# Shaping a nanobody against a DUF1854 protein

A phenylalanine sits on a loop of our target, a DUF1854 domain-containing protein from Bacillota, and the starting nanobody gathers around its ring. Every structure here is computed, and every effect comes from comparing predicted interfaces rather than from measurement.

Target: MKVPYIQGDNAKIERADLTHVNVTMYDGRKFENVQPRRLFPISGLRKYITLLDSEEKEVAIIRNLDTLMEDSKNAVDQCLNQYYLVPKIIRLYEIKEISGNINMHVLTDKGERKFEIWHRYNDIKIIHGTRMLFRDTADNRYEIEDIDKLDKVSRTKLATFI

Starting binder: QVQLQESGGGLVQAGGSLRLSCAASGSTVSDYSVGWYRQAPGKLRELVAAIFRSGLIDYADSVKGRFTISRDNAKNTVYLQMNSLKAEDTAVYYCNAGRPGRRYDLDYWGQGTQVTVSS

Here is the predicted structure of the unmutated complex.
């Protein structure tokens, strides 16, 4: 099946989580838990948004975000904003519990970060078994995109804590 | 990390044709979404044609029907066939390879090739 263009009259898009959406095409096709990404930001941040599946394959392309119905546009906008804001953890130097708080020292794509997490249940989410989202005590967000792609030392430290 | 080199620009009479090439090295060009941009003096760069990793193609309205983008994976090259050229097509043409990832500000660009269309 050919990869479809999405526009305001052929699909509904709903937020699935912080950086993912669910797409229902009116022709009956569904794409669940797909990630919006910008392709040609020099042309503008609102044109040529690709939707990627869990294997990073393009499943649909939005030519112009502003042609979508308001709820669909907002779902995609929110996911794009969060994705490009949230630092991605690429190495875990330290994770330990101090006085009931979880303390982390990590390398991210935006530099080194040290932060505290207050509530394990509320502030750490594991999604689809391999993705993790973290919220620190100052409401900053951090993401591990895929636990299985971390170096072995980082994976070991994460596994002994979780 | 991909390196791009544009070629095929030059001086051409109005109504003429040129084929631009965007040769990629260091990576496979089909792993990227490739766009042809142009920039005239005093104007912003504008996207004129795009070919996505999926094989989908899109054109700016100003060139639709006159320009054709294509990809030859054996030569690791993306082409822009420009027919029925007009004076307003005069610009430096750039190819750009983007990946849908966190580092979109690290997109890969060529050096550009000048196209000049005379009356």
């Amino acid at each position: 099946m050919k990869v479809p263009y999405i526009q305001g009259d052929n699909a509904k898009i709903e937020r699935a989580d912080l950086t993912h959406v669910n797409v229902t095409m009116y022709d009956g096709r569904k794409f669940e838990n797909v990630q919006p990404r910008r392709l040609f930001p020099i042309s503008g941040l609102r044109k040529y948004i690709t939707l990627l599946d869990s294997e990073e394959k393009e499943v649909a392309i939005i030519r112009n975000l502003d042609t979508l119905m308001e709820d669909s546009k907002n779902a995609v906008d929110q996911c794009l904003n969060q994705y490009y804001l949230v630092p991605k953890i690429i190495r875990l130097y330290e994770i330990k519990e101090i006085s009931g708080n979880i303390n982390m020292h990590v390398l991210t794509d935006k530099g080194e970060r040290k932060f505290e997490i207050w509530h394990r249940y509320n502030d750490i989410k594991i999604i689809h078994g391999t993705r993790m989202l973290f919220r620190d005590t100052a409401d900053n967000r951090y993401e591990i995109e895929d636990i299985d792609k971390l170096d072995k030392v980082s994976r070991t430290k994460l596994a002994t804590f979780i | 990390q991909v390196q791009l080199q544009e070629s095929g620009g030059g001086l051409v009479q109005a109504g003429g044709s040129l084929r631009l090439s965007c040769a990629a090295s260091g990576s496979t060009v089909s792993d990227y979404s490739v766009g042809w941009y142009r920039q005239a003096p005093g104007k912003l760069r504008e996207l004129v044609a795009a070919i996505f990793r999926s094989g989908l193609i899109d054109y700016a309205d100003s060139v639709k029907g006159r320009f054709t983008i294509s990809r030859d994976n054996a030569k690791n090259t993306v082409y822009l066939q420009m027919n029925s050229l007009k004076a307003e097509d005069t610009a430096v043409y750039y190819c750009n390879a983007g990946r849908p990832g966190r580092r979109y500000d690290l997109d890969y660009w060529g050096q550009g090739t000048q196209v000049t269309v005379s009356s």

Numbering runs sequentially along each chain, not by an antibody scheme. That phenylalanine is target F40, met by binder S33, A50 and F52. The nanobody touches the target with its framework and all three binding loops, CDR1 to CDR3. Mutations are always in the binder, and each mutant is built on and compared with the template, the best design so far.

## 1. S33L, S54F and R102W

S33 in CDR1 rests on target F40, and S54 in CDR2 on target V3. R102 in CDR3 contacts target Y83 and K88 and pairs with D109. Predicted binding with these mutations worsens sharply, so the template stays. No reliable pose emerges; crowding or the lost salt bridge could be responsible.

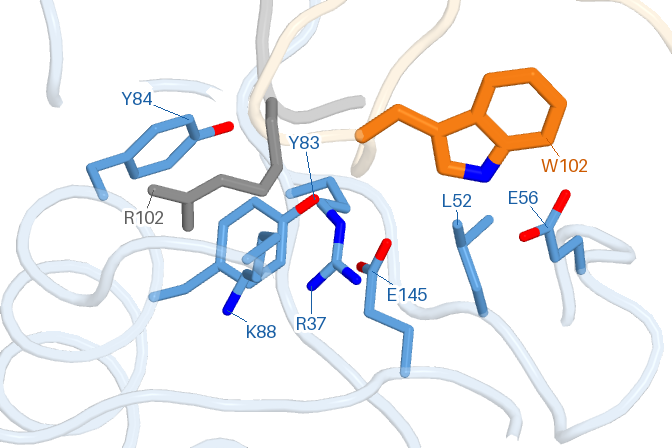
R102W overlaid on the earlier pose, with the old side chain gray, the new one orange and target residues, including Y83 and K88, blue. Only one of the repeated predictions is pictured each time, with dashes for its possible hydrogen bonds; the text counts only contacts that most of the models share.

## 2. F52I and R99W

F52 in CDR2 nestles among target L39, F40, Y48 and I61, while R99 in CDR3 grazes target R38. With both mutations, the model suggests, the binder may well hold less tightly. The pose is uncertain. Isoleucine may underfill the hydrophobic patch, but the tryptophan could also be at fault.

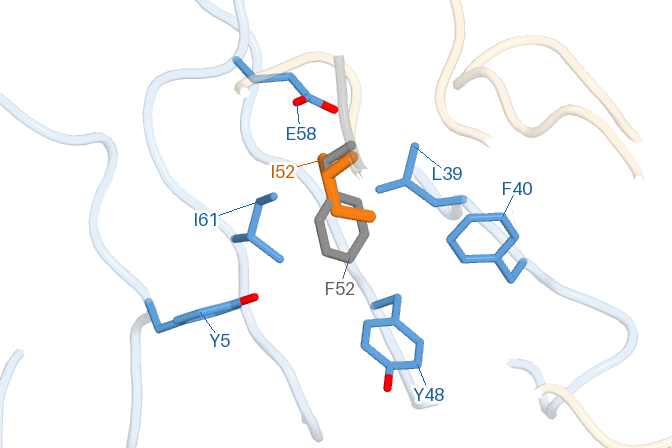
F52I overlaid on the earlier pose, among target L39, F40, Y48 and I61.

## 3. Y32S, S33A and G98R

In CDR1, Y32 has no stable partner and S33 touches target F40; G98 in CDR3 brushes target L39. This set seems to help predicted binding and becomes the template.

The pose shifts. A33 meets target L39 and F40, while R98 hydrogen-bonds to the target backbone at R38 and L39 and leans on P41. Arginine suits backbone carbonyls, a plausible source of the gain, though this mutant cannot isolate it.

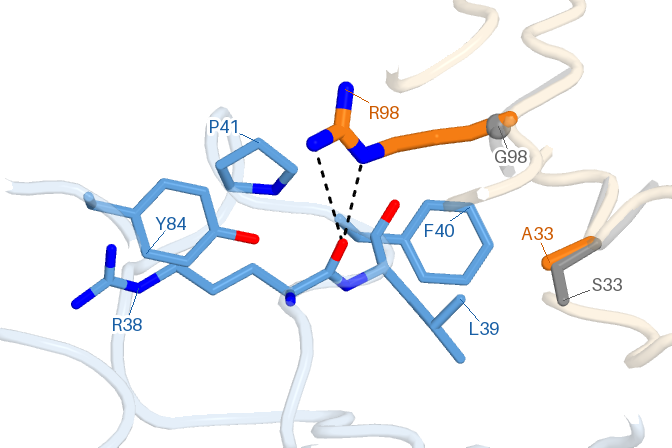
G98R and S33A beside target R38, L39, F40 and P41, with the old binder overlaid on the new pose.

## 4. D105Q

D105 in CDR3 forms a salt bridge with target R37. The mutant is predicted to associate less readily than the template. Q105 hydrogen-bonds to target Y83 instead, and that neutral contact apparently cannot replace the charge pair.

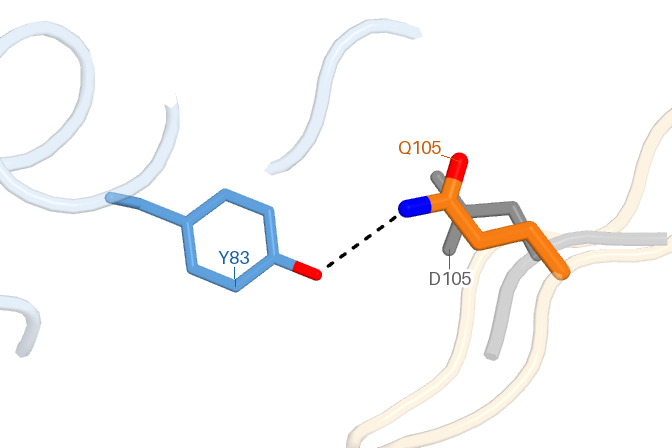
D105Q beside target Y83.

## 5. L56I and P100W

L56 in CDR2 lies against target V3 and Y5, and P100 in CDR3 against target R37 and L39. Computed binding with this pair worsens greatly, and no dependable pose remains. Tryptophan may be too bulky here, although isoleucine's different branching could contribute.

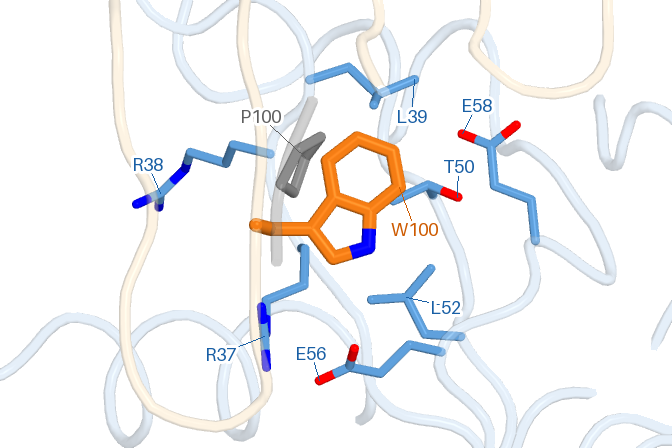
P100W near target R37, L39, T50 and L52.

## 6. R98L and Y104G

In CDR3, R98 bonds to the target backbone at R38 and L39, while Y104 has no lasting contact. With these mutations, the binder is expected to hold far less avidly. The model cannot place it confidently. Leucine's side chain cannot donate arginine's hydrogen bonds, a likely cost, and glycine may loosen the loop.

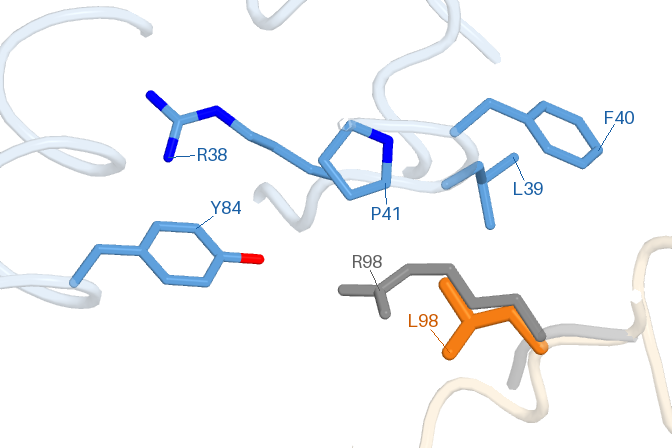
R98L overlaid on the earlier pose, beside target R38, L39 and P41.

## 7. D58A and Y104W

D58 in CDR2 hydrogen-bonds to target Y48 and pairs with target R63; binder Y104 is still unengaged. The combination seems to hurt predicted binding.

A58 keeps only its packing against target Y48, while W104 reaches target K125, L133 and F134. The lost polar bonds probably outweigh the added surface.

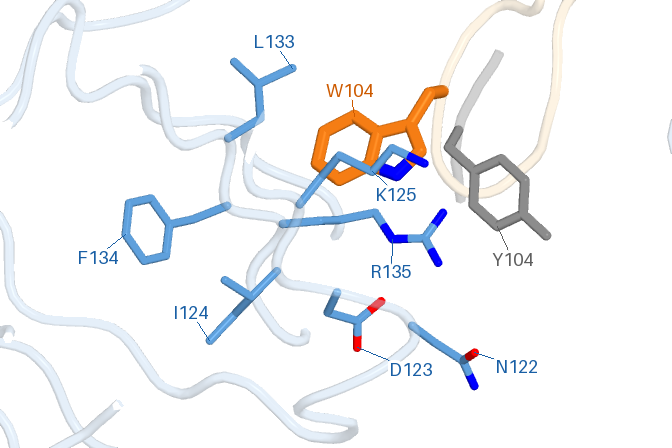
Y104W near target K125, L133 and F134.

## 8. R98E

This mutation reverses the charge of R98, which bonds to the target backbone and covers target L39 and P41. The modelled complex forms less readily than the template's.

In a shifted pose, E98 touches target L39 and F40 without those bonds. This single change supports the idea that position 98 needs a hydrogen-bond donor.

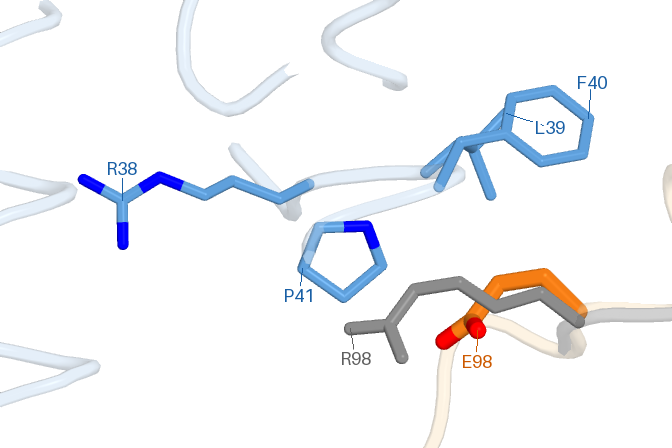
R98E beside target R38, L39, F40 and P41.

## 9. G101T and R102K

In CDR3, the G101 backbone bonds to target R37, and R102 now only skims target E56, Y83 and D139. Predicted binding with the pair improves, and both are carried forward.

T101 keeps the bond, while K102 lies against target E56 and bonds to it through its own backbone. The backbones of binder R103 and Y104 gain bonds to target Y83 and R37 respectively, suggesting that the whole loop seats better.

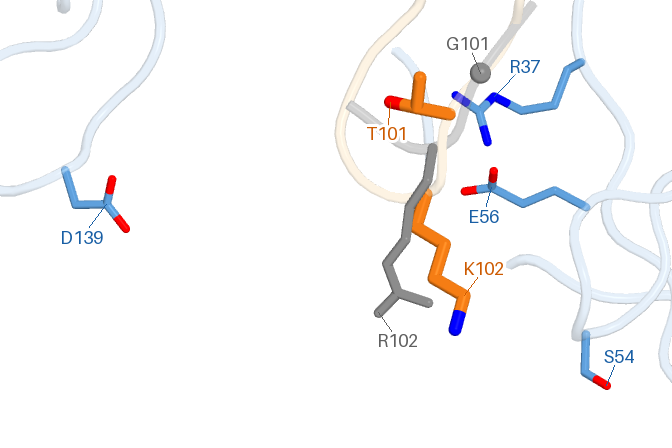
G101T and R102K near target R37, E56 and D139.

## 10. D31F and P100V

D31 in CDR1 makes no consistent contact, while P100 touches target R37, L39 and L52. With these mutations, the binder may well grip more avidly, according to the model, and this becomes the template.

F31 remains unengaged, and V100 rests on target R37 and L39. Elsewhere, target E58 gains a hydrogen bond from binder S32 and a salt bridge from binder R53. The benefit may be indirect, and neither mutation can claim it alone.

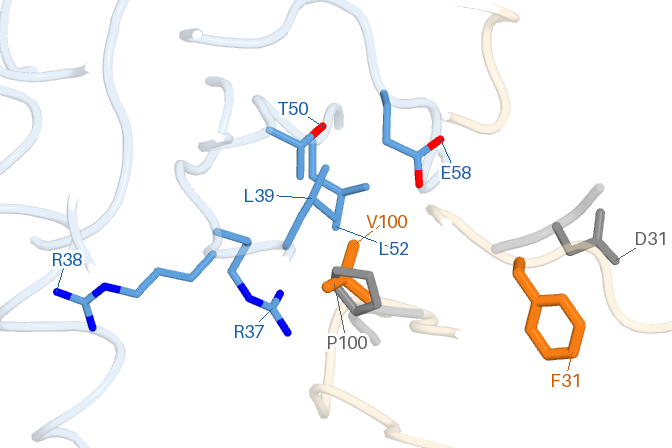
P100V and D31F, shown with target R37, L39, L52 and E58.

## 11. R103W

R103 in CDR3 leans on target K149. Tryptophan here seems to help computed binding and joins the template.

W103 spreads across target D123, K125, L133, F134, R135 and R141, and its backbone bonds to target Y83. Binder L106 and D107 also reach target I127 and H128. A broad neutral ring probably suits this hydrophobic and largely basic patch better than another positive charge.

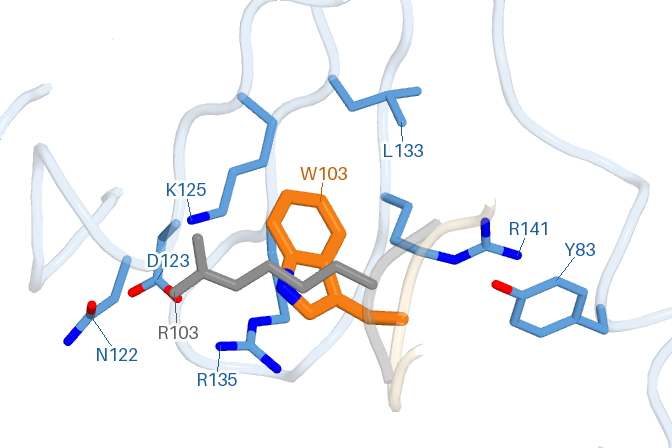
R103W among target Y83, K125, L133, R135 and R141.

## 12. S32G and L56V

S32 hydrogen-bonds to target E58, and L56 covers target V3, Y5 and I61. This mutant is expected to associate less readily than the template.

G32 loses its bond, V56 falls short of target V3, and binder R53 loses its salt bridge to target E58. Either shortened side chain could account for the decline.

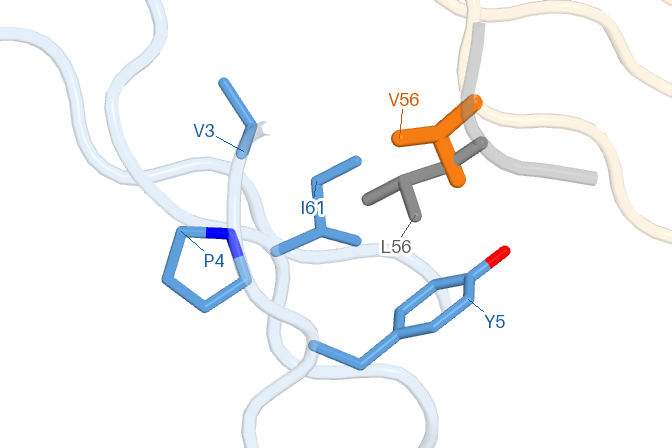
L56V beside target V3, Y5 and I61.

## 13. N96K

N96, at the base of CDR3, just grazes target F40. Predicted binding with N96K worsens.

K96 only brushes target L39 and P41, but binder R98 loses its hold on target F40 and its bond to the L39 backbone, and framework Y37 leaves target I42. The longer, positive side chain may disturb the nearby arginine.

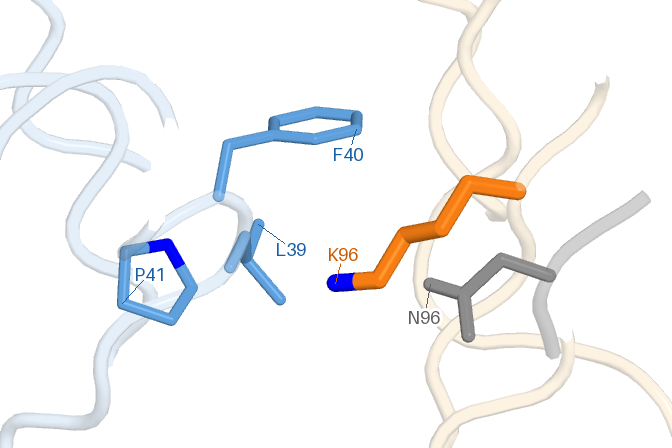
N96K near target L39, F40 and P41.

## 14. W103R and Y104G

W103 covers the patch around target L133. Y104 touches target K125 and L133, with backbone bonds to target R37 and Y83. With both replaced, the binder is predicted to bind about as before, and the template is kept.

R103 finds hydrogen bonds to target I90 and E145, and G104 retains the bond to target R37. These contacts may offset the lost packing, so the aromatic pair appears dispensable when changed together.

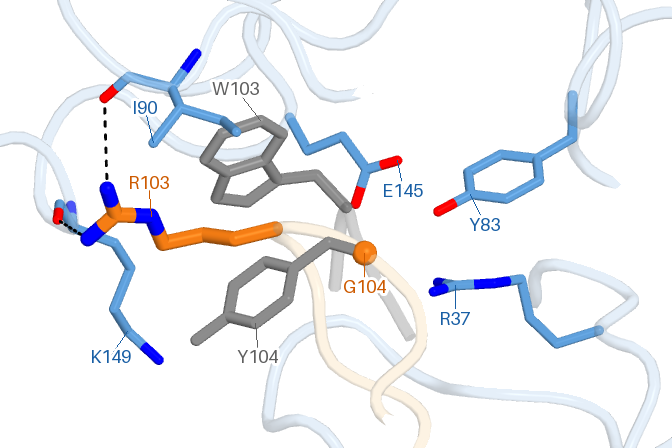
W103R and Y104G with target R37, Y83, I90 and E145.

## 15. V100M and T101N

V100 sits against target L39, and the T101 backbone bonds to target R37. The pair seems to hurt modelled binding.

N101 keeps that bond, and M100 touches target R37, R38, L39 and T50. However, binder S32 and R53 lose their bonds to target E58, which binder S54 takes up. Methionine's bulk may displace its neighbours, though asparagine could share the blame.

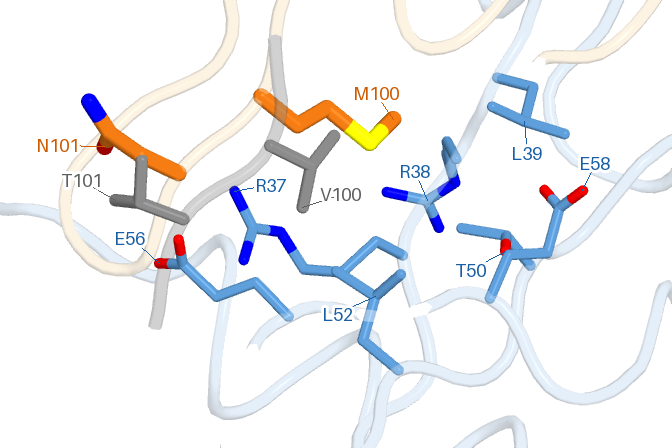
V100M and T101N near target R37, L39, T50 and E58.

## 16. D58G and Y104H

D58 engages target Y48 and R63, while Y104 contacts target R37, Y83, K125 and L133. In the prediction, this mutant associates less readily than the template.

H104 preserves those contacts and adds target I127, whereas G58 scarcely reaches target Y48. As in mutant 7, losing the aspartate is the likelier cause, although position 104 changes both times.

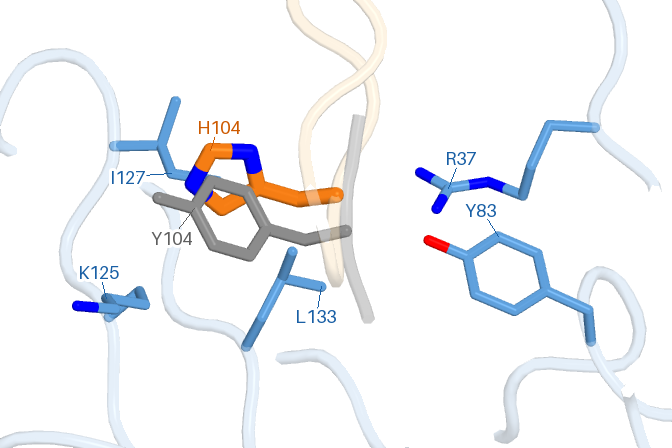
Y104H among target R37, Y83, K125, I127 and L133.

## What this target asks of a binder

The best design is mutant 11, carrying D31F, Y32S, S33A, G98R, P100V, G101T, R102K and R103W. Its interface is confidently modelled, and its predicted binding is far better than that of the start.

Final binder: QVQLQESGGGLVQAGGSLRLSCAASGSTVSFSAVGWYRQAPGKLRELVAAIFRSGLIDYADSVKGRFTISRDNAKNTVYLQMNSLKAEDTAVYYCNARRVTKWYDLDYWGQGTQVTVSS

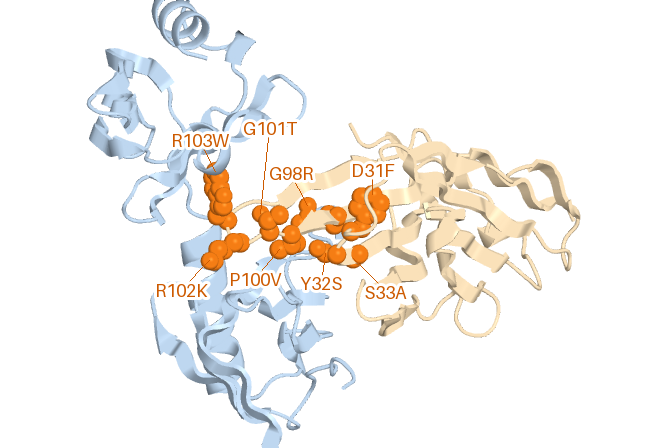
The final complex, with the target pale blue, the binder pale orange and side chains that differ from the start as orange spheres.

The predictions favor hydrophobic cover for target L39 and F40, with a small residue at binder position 33, an aromatic at 52 and leucine nearby at 56. Arginine at 98, bonding to the target backbone, and aspartate at 105, facing target R37, are both supported by single mutations. So is tryptophan at 103, although arginine does about as well when paired with glycine at 104.

Combined mutants argue more tentatively for aspartate at 58, facing target Y48 and R63, serine at 32, facing target E58, and a compact residue at 100. They also favor a CDR3 backbone that can bond to target R37, E56 and Y83.

The predictions discourage bulk at 100, lysine at 96, an acid at 98, and trading a salt bridge for extra packing elsewhere.